# Fitting an antibody to a Haloarcula CBS domain protein

A tyrosine on a surface loop, flanked by a glutamate and a glycine, is the landmark of this site on a CBS domain-containing protein from Haloarcula. Around it lie strands, loops and helices rich in acidic residues. The binder is an antibody Fv, with a heavy and a light chain.

Target sequence: MNSLDTSIGQMMTKPVKTVDSELSARDVSKLLASEAVGPVVVETEYGRGILTKTDIIAGLRDGIDPDTTPVGDLMTTPVKTIEPGAPLEEAIDTMVEHSIKRLVVDGQADSVGILTTTDVMQELSPDLDRVVEMFAEG

Starting antibody: VH: QVQLVQSGAEVKKPGASVKVSCKASGYTFTSSNIHWVRQAPGQGLEWMGRIKPRDGDAKYAPRLQDRVTMTRDTSTSTVYMELSSLRSEDTAVYYCARVDEDEYTFQYWGQGTTVTVSS VL: DVVMTQSPLSLPVTLGQPASISCKSSQSLDRYRGPPLLNWFQQRPGQSPRRLIYEVSKLASGVPDRFSGSGSGTDFTLKISRVEAEDVGVYYCMQLRYRPATFGQGTRLEIK

This is the structural model for those sequences.
Amino acid sequence: MNSLDTSIGQMMTKPVKTVDSELSARDVSKLLASEAVGPVVVETEYGRGILTKTDIIAGLRDGIDPDTTPVGDLMTTPVKTIEPGAPLEEAIDTMVEHSIKRLVVDGQADSVGILTTTDVMQELSPDLDRVVEMFAEG
Amino acid sequence: QVQLVQSGAEVKKPGASVKVSCKASGYTFTSSNIHWVRQAPGQGLEWMGRIKPRDGDAKYAPRLQDRVTMTRDTSTSTVYMELSSLRSEDTAVYYCARVDEDEYTFQYWGQGTTVTVSS
Amino acid sequence: DVVMTQSPLSLPVTLGQPASISCKSSQSLDRYRGPPLLNWFQQRPGQSPRRLIYEVSKLASGVPDRFSGSGSGTDFTLKISRVEAEDVGVYYCMQLRYRPATFGQGTRLEIK
Repeated sequence: MNSLDTSIGQMMTKPVKTVDSELSARDVSKLLASEAVGPVVVETEYGRGILTKTDIIAGLRDGIDPDTTPVGDLMTTPVKTIEPGAPLEEAIDTMVEHSIKRLVVDGQADSVGILTTTDVMQELSPDLDRVVEMFAEG
Repeated sequence: QVQLVQSGAEVKKPGASVKVSCKASGYTFTSSNIHWVRQAPGQGLEWMGRIKPRDGDAKYAPRLQDRVTMTRDTSTSTVYMELSSLRSEDTAVYYCARVDEDEYTFQYWGQGTTVTVSS
Repeated sequence: DVVMTQSPLSLPVTLGQPASISCKSSQSLDRYRGPPLLNWFQQRPGQSPRRLIYEVSKLASGVPDRFSGSGSGTDFTLKISRVEAEDVGVYYCMQLRYRPATFGQGTRLEIK
């Protein structure tokens, strides 16, 4: 089995927090500041988005009021959902096709995860290291 | 493909209750909310409420809040809407609808369930 | 709740002529990122509603390009460039920005 056949669930180690879209940017900023995990999943009446520290910082730079701005206004959309049993290749294809850097991993009622391009690159990294090592010796 | 298949037509007497089912298939059941919308004969669409399949959290239209209950069964990918203390004005077609997470719209609608309330 | 008000409520149109439907919200649907979450649905006689337009102006798959949407803030418009017989039905706007989702009262399009 090559690394493209690795299932998404085999790569996921940490669930992420889910927040309601009506929470203020300030309230979610406090949560993000206190957690080791950067992004959160934002739930709305109509679907989900992803919110990062960078999203909040960009909003503050542009003059939002953190006490009155709901995170649903700041989140990244659209998001795509992928099942934990899906192979890594499907995740890559989805990210490329939709020009997105993150997928929501959800196929179970118990927990939600986020798969990033960084996670994908880390899974592929051993193959790249071997190639680089070979050329460095030649 | 995404499908929402509802239970069949019901005829009820005033004061009874009705429970309509909506079975979802073709997507991750917990990934989006299911909304209920009804349409009385010759009338427009009336939003009744929505349920979050992940945790069962539901919100109802204020005019119906005392009489409507929405539940779900994640093992069968099915949501339910129960309306109690039925009146003749509850005669309507009842629809379930799913938001498509990519498009932020009610892309998928059930076929509708006709509920007739008559004495 | 956000009130969605459509006009006209009845719209008789001659085949091949344009049609325009207005939808106004009781508060702005503008958001910091992305277009307003304003949708249009078509309901043909005896059928379930069908999505036409999402995010103000994006055409849903399978919808002919004679349909278009525009607007921002509180004012939105659905246009049909040339009405065809299959366009008969009731048209609804709906907002998804605020909890709970709310519909306009509908515009009945008829061929005169």

All structures and outcomes here are computed predictions, not measurements. Numbering runs sequentially along each chain and follows no antibody scheme. Each round applies substitutions to the incumbent, the best design so far, and compares the result with it.

## Round 1: heavy Tyr104→Trp and light Tyr32→Lys

Do heavy Tyr104→Trp and light Tyr32→Lys leave predicted binding better or worse? Far worse, so the starting design stays.

Heavy Tyr104, in CDR-H3, rests against target Tyr46 and Thr77 and hydrogen-bonds to the backbone of target Arg48. Light Tyr32, in CDR-L1, covers a largely helical target patch including Asp62, Ile64 and Leu74. Tryptophan is bulkier and lacks the hydroxyl, while lysine gives up the ring. The variant has no reliable modelled placement, so either loss could be responsible.

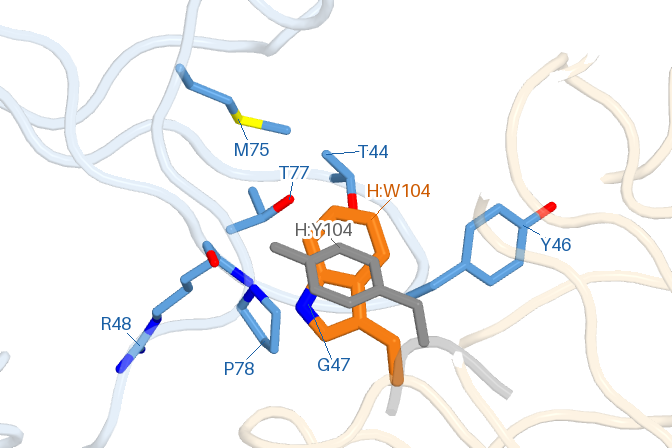
Heavy Tyr104→Trp is shown with the old side chain gray, the new one orange, and target residues including Tyr46, Arg48 and Thr77 blue. In every panel, a dashed line is a polar contact in that particular model; the text follows the consensus of the predictions, so the two can differ.

## Round 2: heavy Tyr104→Trp and light Arg33→Val

Is modelled binding worse or better with heavy Tyr104→Trp and light Arg33→Val? Worse, and neither is kept.

Light Arg33, in CDR-L1, lies against target Leu74 and hydrogen-bonds to its backbone. Valine has no polar side chain to offer there. Again the complex cannot be modelled with confidence. Tryptophan is common to both setbacks, which makes it a suspect, but it is never tried alone.

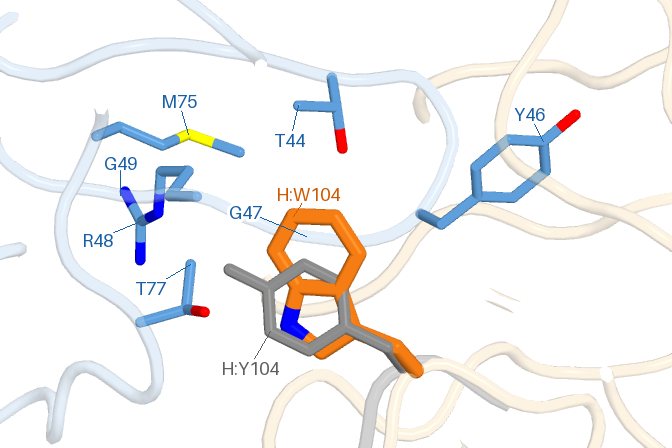
Heavy Tyr104→Trp appears beside target Tyr46, Gly47, Arg48 and Thr77.

## Round 3: heavy Glu101→Arg and light Arg33→Asn

Should heavy Glu101→Arg with light Arg33→Asn be considered a downgrade? No, it is a predicted upgrade, and both carry forward.

Heavy Glu101, in CDR-H3, hydrogen-bonds to target Thr81. Arginine instead forms a salt bridge with target Asp106 and pairs backbone to backbone with target Arg48, despite their like charges. Heavy Asp102 takes over the bonds to target Thr81, giving up its salt bridge to target Lys80.

Light Asn33 keeps the bond to target Leu74, meets target Thr76, and adds hydrogen bonds to target Asp55 and the Thr77 backbone. Both antibody loops appear to fit the target's main chain more closely, though the credit cannot be divided.

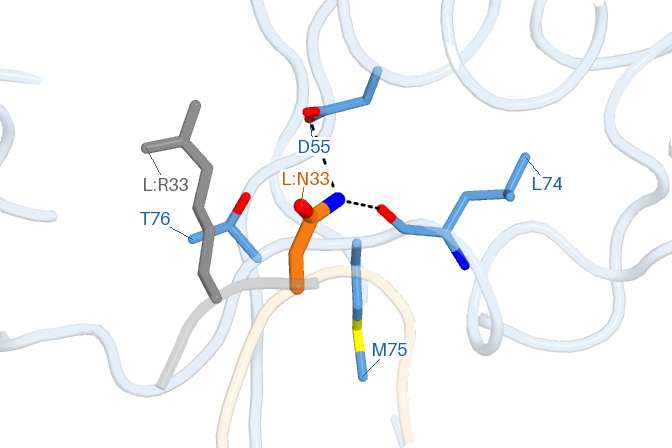
Light Arg33→Asn is shown near target Asp55, Leu74 and Thr76, with the old binder laid onto the new pose.

## Round 4: heavy Asp100→Ile and light Arg99→Leu

Do heavy Asp100→Ile and light Arg99→Leu damage the interface? Yes, binding is predicted to suffer, and the incumbent stands.

Light Arg99, in CDR-L3, forms salt bridges with target Glu22 and Glu45. Leucine touches target Glu45 and Tyr46 but cannot pair with a charge. Heavy Asp100 only grazes target Tyr46, and isoleucine finds no lasting contact. Neighbouring heavy Arg101 also loses its backbone bond to target Arg48, so the cost may arise in either chain.

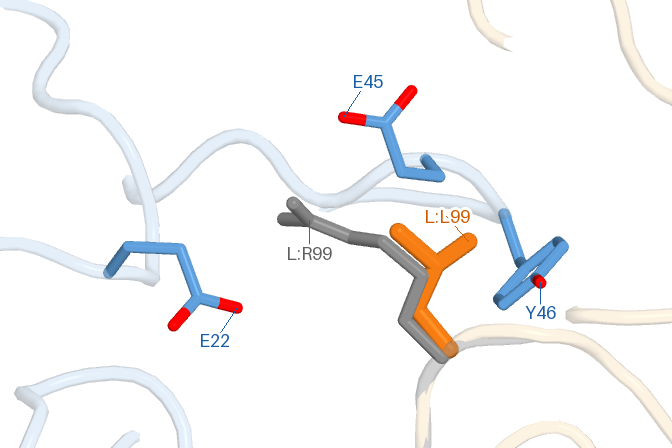
Light Arg99→Leu appears with target Glu22, Glu45 and Tyr46.

## Round 5: light Tyr32→Arg and light Leu96→Val

What would you expect from light Tyr32→Arg and light Leu96→Val? Expect stronger binding, probably. This variant becomes the incumbent.

At light position 32, packing against target Asp62, Ile64 and Leu74 gives way to a salt bridge with Asp62. In CDR-L3, the smaller valine touches target Tyr46 as leucine does. Light Asn33 loses its bond to target Asp55. The new charge pair is a plausible source of the gain, but valine may contribute too.

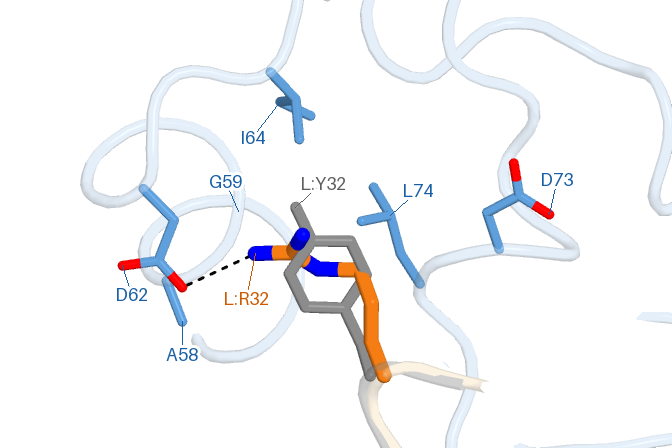
Light Tyr32→Arg is drawn among target Asp62, Ile64, Asp73 and Leu74.

## Round 6: heavy Tyr104→Arg and light Glu55→Pro

Do heavy Tyr104→Arg and light Glu55→Pro leave the antibody binding better or worse? Far worse in the prediction, so both are dropped.

Heavy Tyr104 lies along target Tyr46, Gly47, Arg48 and Thr77. Arginine still reaches target Tyr46 and Thr77 and bonds to Thr44, but loses the bond to the Arg48 backbone. A flexible, charged chain may be a poor substitute for the flat ring. Light Glu55, in CDR-L2, only brushes target Pro78. Proline makes no steady contact and could strain its own loop.

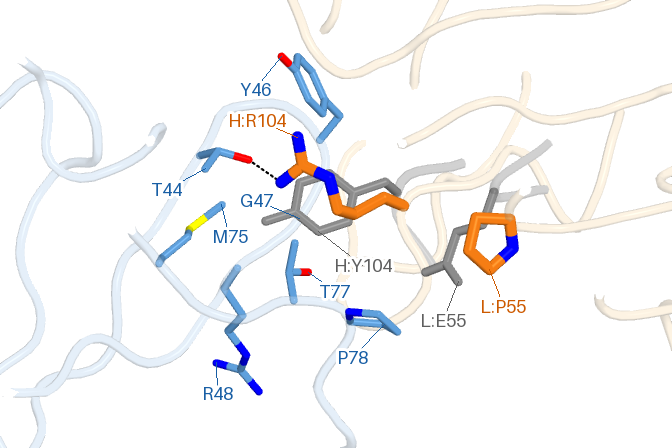
Heavy Tyr104→Arg and light Glu55→Pro appear with target Thr44, Tyr46, Arg48, Thr77 and Pro78.

## Round 7: heavy Asp100→Ile and light Ala101→Phe

Is computed binding worse or better with heavy Asp100→Ile and light Ala101→Phe? Far worse, leaving the incumbent in place.

Light Ala101, in CDR-L3, sits against target Tyr46 and hydrogen-bonds to it through its own backbone. Phenylalanine may be too large for that space, although no dependable model of the variant is available to show a clash. Heavy Asp100 hardly meets the target, yet isoleucine there has now featured in two losses, so the aspartate might help shape CDR-H3.

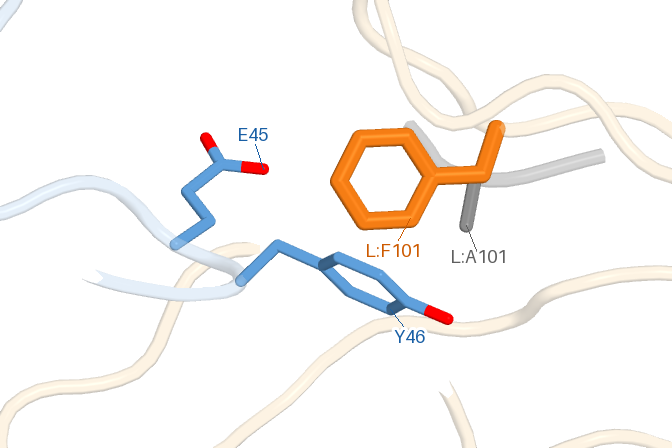
Light Ala101→Phe is shown beside target Glu45 and Tyr46.

## Round 8: heavy Arg101→Glu and light Asn33→Arg

Does heavy Arg101→Glu with light Asn33→Arg count as a downgrade? Yes, a predicted downgrade, and it is set aside.

This reverses round 3 in a newer background. Heavy Glu101 still touches target Gly47 but lacks the arginine's salt bridge, now to target Glu43, and its backbone bond to target Arg48. Light Arg33 gains a salt bridge to target Asp55 and a bond to Thr76, but loses the bonds to the backbone of target Leu74 and Thr77. The added contacts apparently do not repay these losses.

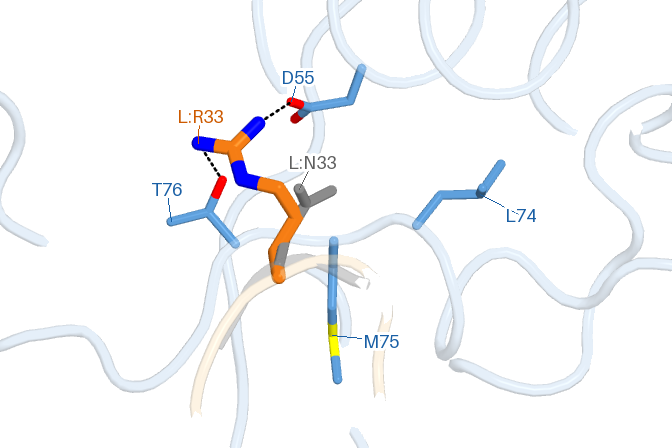
Light Asn33→Arg appears near target Asp55, Leu74, Met75 and Thr76.

## Round 9: heavy Asp102→Gly and heavy Tyr104→Leu

Would heavy Asp102→Gly and heavy Tyr104→Leu harm the interface? Yes, modelled binding suffers, and neither carries forward.

Heavy Asp102 lies along target Val79, Lys80 and Thr81, hydrogen-bonding to the threonine's side chain and backbone. Glycine offers only a backbone bond to target Val79. Leucine preserves much of the tyrosine's packing but loses hold of target Arg48. Light Asn33 also lets go of target Thr76 and Thr77. Nonpolar contact alone seems insufficient on this surface.

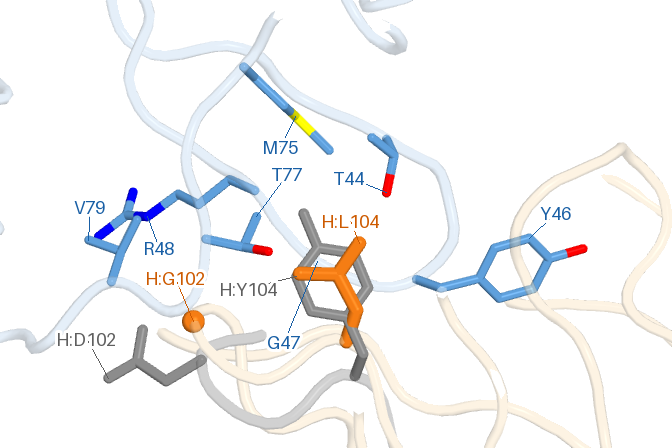
Heavy Tyr104→Leu and Asp102→Gly are drawn with target Tyr46, Arg48, Thr77 and Val79.

## Round 10: heavy Asp102→Thr and heavy Tyr104→Leu

What should happen with heavy Asp102→Thr and heavy Tyr104→Leu? Expect much weaker binding. The incumbent remains.

The same contacts with target Thr81 and Arg48 are at stake, but this variant settles into no convincing arrangement on the target. It differs from the previous variant only at heavy position 102, so alongside leucine, threonine appears less acceptable than glycine. Its branching near the backbone might disturb the loop, though no contacts confirm that.

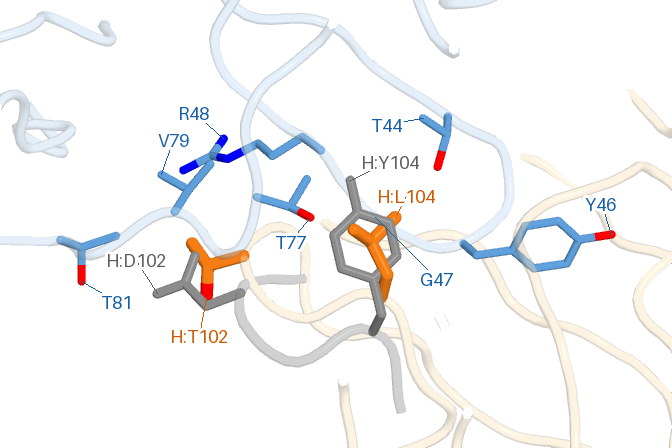
Heavy Tyr104→Leu and Asp102→Thr appear with target Tyr46, Arg48, Val79 and Thr81.

## Round 11: heavy Thr105→Val and light Pro35→Thr

Do heavy Thr105→Val and light Pro35→Thr leave predicted binding better or worse than the incumbent's? Worse, so both are discarded.

Heavy Thr105 skims target Tyr46, and light Pro35 skims target Thr77 and Pro78. Neither replacement holds a contact, while light Asn33 regains its bond to target Asp55. The contacts do not explain this result, and a change in loop shape is only a guess.

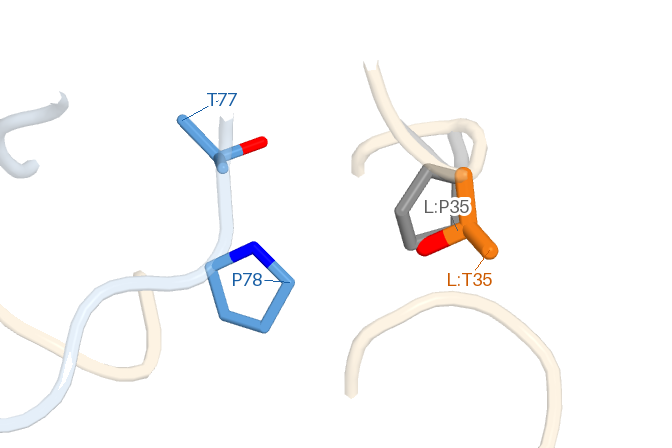
Light Pro35→Thr is shown next to target Thr77 and Pro78.

## Round 12: heavy Asp102→Gly and light Tyr98→Asn

Is binding worse or better with heavy Asp102→Gly and light Tyr98→Asn? It is predicted to be far worse, and the incumbent holds.

Glycine again gives up the hydrogen bonds to target Thr81, this time with heavy Tyr104 intact and even gaining contacts. That strengthens the case for aspartate at heavy position 102. Light position 98 scarcely reaches target Tyr46 with either side chain, but removing its ring could alter CDR-L3 and share the blame.

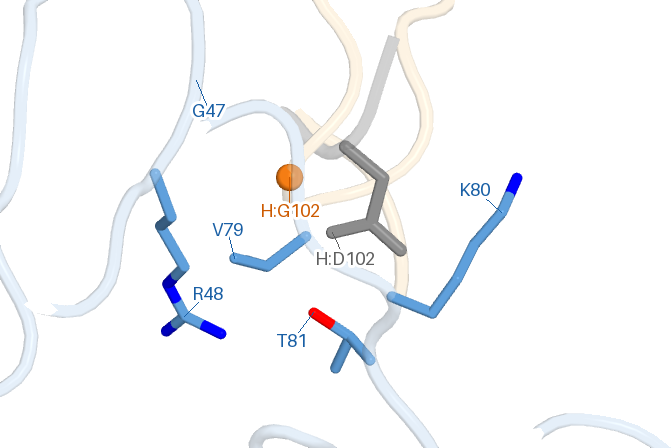
Heavy Asp102→Gly appears beside target Val79, Lys80 and Thr81.

## Round 13: heavy Tyr104→Arg and light Arg32→Tyr

Is heavy Tyr104→Arg with light Arg32→Tyr a step down from the incumbent? Yes, a large predicted one, and neither is adopted.

Light Tyr32 trades the salt bridge to target Asp62 for broad packing and hydrogen bonds to target Ala58, Asp62 and Asp73. Heavy Arg104 again loses the bond to the target Arg48 backbone. Elsewhere, heavy Glu103 loses its salt bridge to target Lys80, and light Asn33 its backbone bond to target Thr77. A richer local patch does not seem to offset the wider disruption.

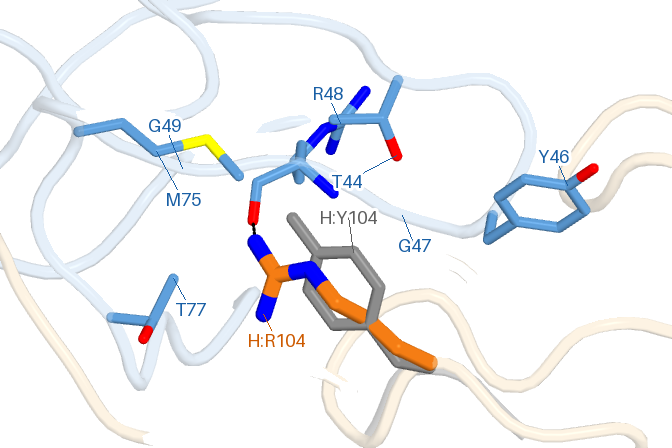
Heavy Tyr104→Arg is drawn with target Tyr46, Gly47, Arg48 and Thr77.

## Round 14: light Arg31→Leu and light Arg99→Phe

Do light Arg31→Leu and light Arg99→Phe damage the interface? No, they are predicted to benefit binding, and both join the incumbent.

Light Leu31 gives up a hydrogen bond to target Thr77. Light Phe99 rests against target Glu45 but forfeits the salt bridges to it and to target Glu22. Those local changes do not explain a gain. However, heavy Tyr104 now bonds to target Thr77, and both it and light Pro35 settle against target Pro78. The pair may therefore help by letting nearby residues seat better.

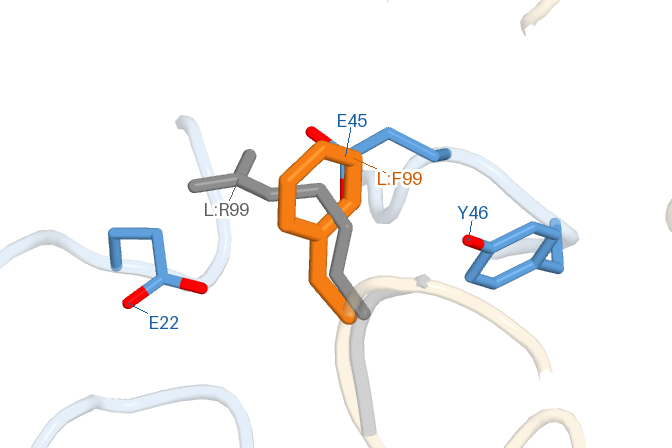
Light Arg99→Phe appears near target Glu22, Glu45 and Tyr46.

## Round 15: light Arg32→Ile and light Arg97→His

What would you expect of light Arg32→Ile and light Arg97→His? Expect weaker binding, most likely. Both arginines stay.

Light Arg32 and Arg97 form salt bridges with target Asp62 and Asp73, respectively. Isoleucine makes only glancing contact with target Asp73 and Leu74. Histidine, shorter than arginine and mostly neutral, keeps a hydrogen bond to target Asp73. Losing positive charge opposite these acidic helices is the likely cost.

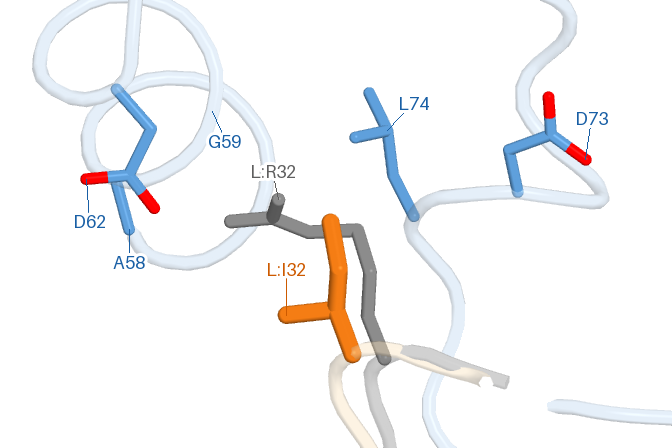
Light Arg32→Ile is shown with target Asp62, Asp73 and Leu74.

## Round 16: light Lys58→Thr and light Ala101→Gly

Do light Lys58→Thr and light Ala101→Gly leave binding better or worse? Neither, as predicted binding looks about equal. The incumbent is retained.

Light position 58, in CDR-L2, has no steady target contact either way. Light Gly101 loses the alanine's packing against target Tyr46 but keeps the backbone hydrogen bond. Meanwhile heavy Val99 meets that tyrosine and heavy Arg101 gains a salt bridge to target Glu83, which may compensate.

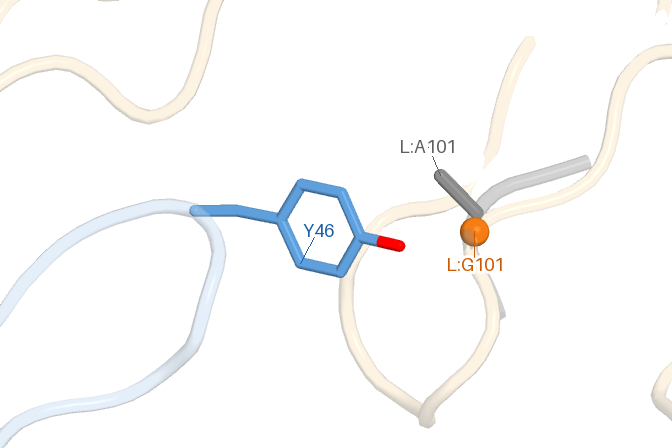
Light Ala101→Gly appears beside target Tyr46.

## The resulting design

The best design is the one from round 14, predicted to bind far better than the start. It carries heavy Glu101→Arg together with light Arg31→Leu, Tyr32→Arg, Arg33→Asn, Leu96→Val and Arg99→Phe.

Final antibody: VH: QVQLVQSGAEVKKPGASVKVSCKASGYTFTSSNIHWVRQAPGQGLEWMGRIKPRDGDAKYAPRLQDRVTMTRDTSTSTVYMELSSLRSEDTAVYYCARVDRDEYTFQYWGQGTTVTVSS VL: DVVMTQSPLSLPVTLGQPASISCKSSQSLDLRNGPPLLNWFQQRPGQSPRRLIYEVSKLASGVPDRFSGSGSGTDFTLKISRVEAEDVGVYYCMQVRYFPATFGQGTRLEIK

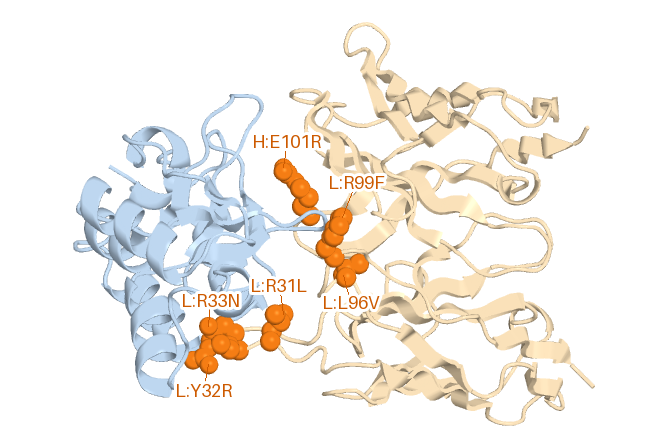
The whole final complex shows the target in pale blue and the binder in pale orange, with side chains that differ from the start as orange spheres.

## What this target wants from a binder

Substitutions come in pairs throughout, so preferences at single positions are inferences.

At the centre, the predictions favor a CDR-H3 that combines packing with hydrogen bonds to the target's backbone. Tyrosine at heavy 104 spans target Tyr46 to Arg48 as well as Thr77 and Pro78, and every variant with tryptophan, arginine or leucine there fares worse. Aspartate at heavy 102 holds target Thr81, and variants with glycine or threonine lose ground. Arginine at heavy 101 reaches target Glu43 and Asp106.

On the light chain, they favor arginines at 32 and 97 facing target Asp62 and Asp73, and a short, polar asparagine at 33 along the backbone of target Leu74 and Thr77. Beside target Tyr46, they accept valine at light 96 and alanine or glycine at light 101. Not every target acid needs an arginine: phenylalanine at light 99, paired with leucine at light 31, does well against target Glu45, which forms a salt bridge with heavy Lys59 in the final model.

The predictions argue against bulk at light 101, against removing the positive charges that face the helices, and against giving up the bonds to the target's main chain. They also suggest caution at heavy Asp100, heavy Thr105 and light Pro35, since a loop residue that hardly meets the target may still position those that do.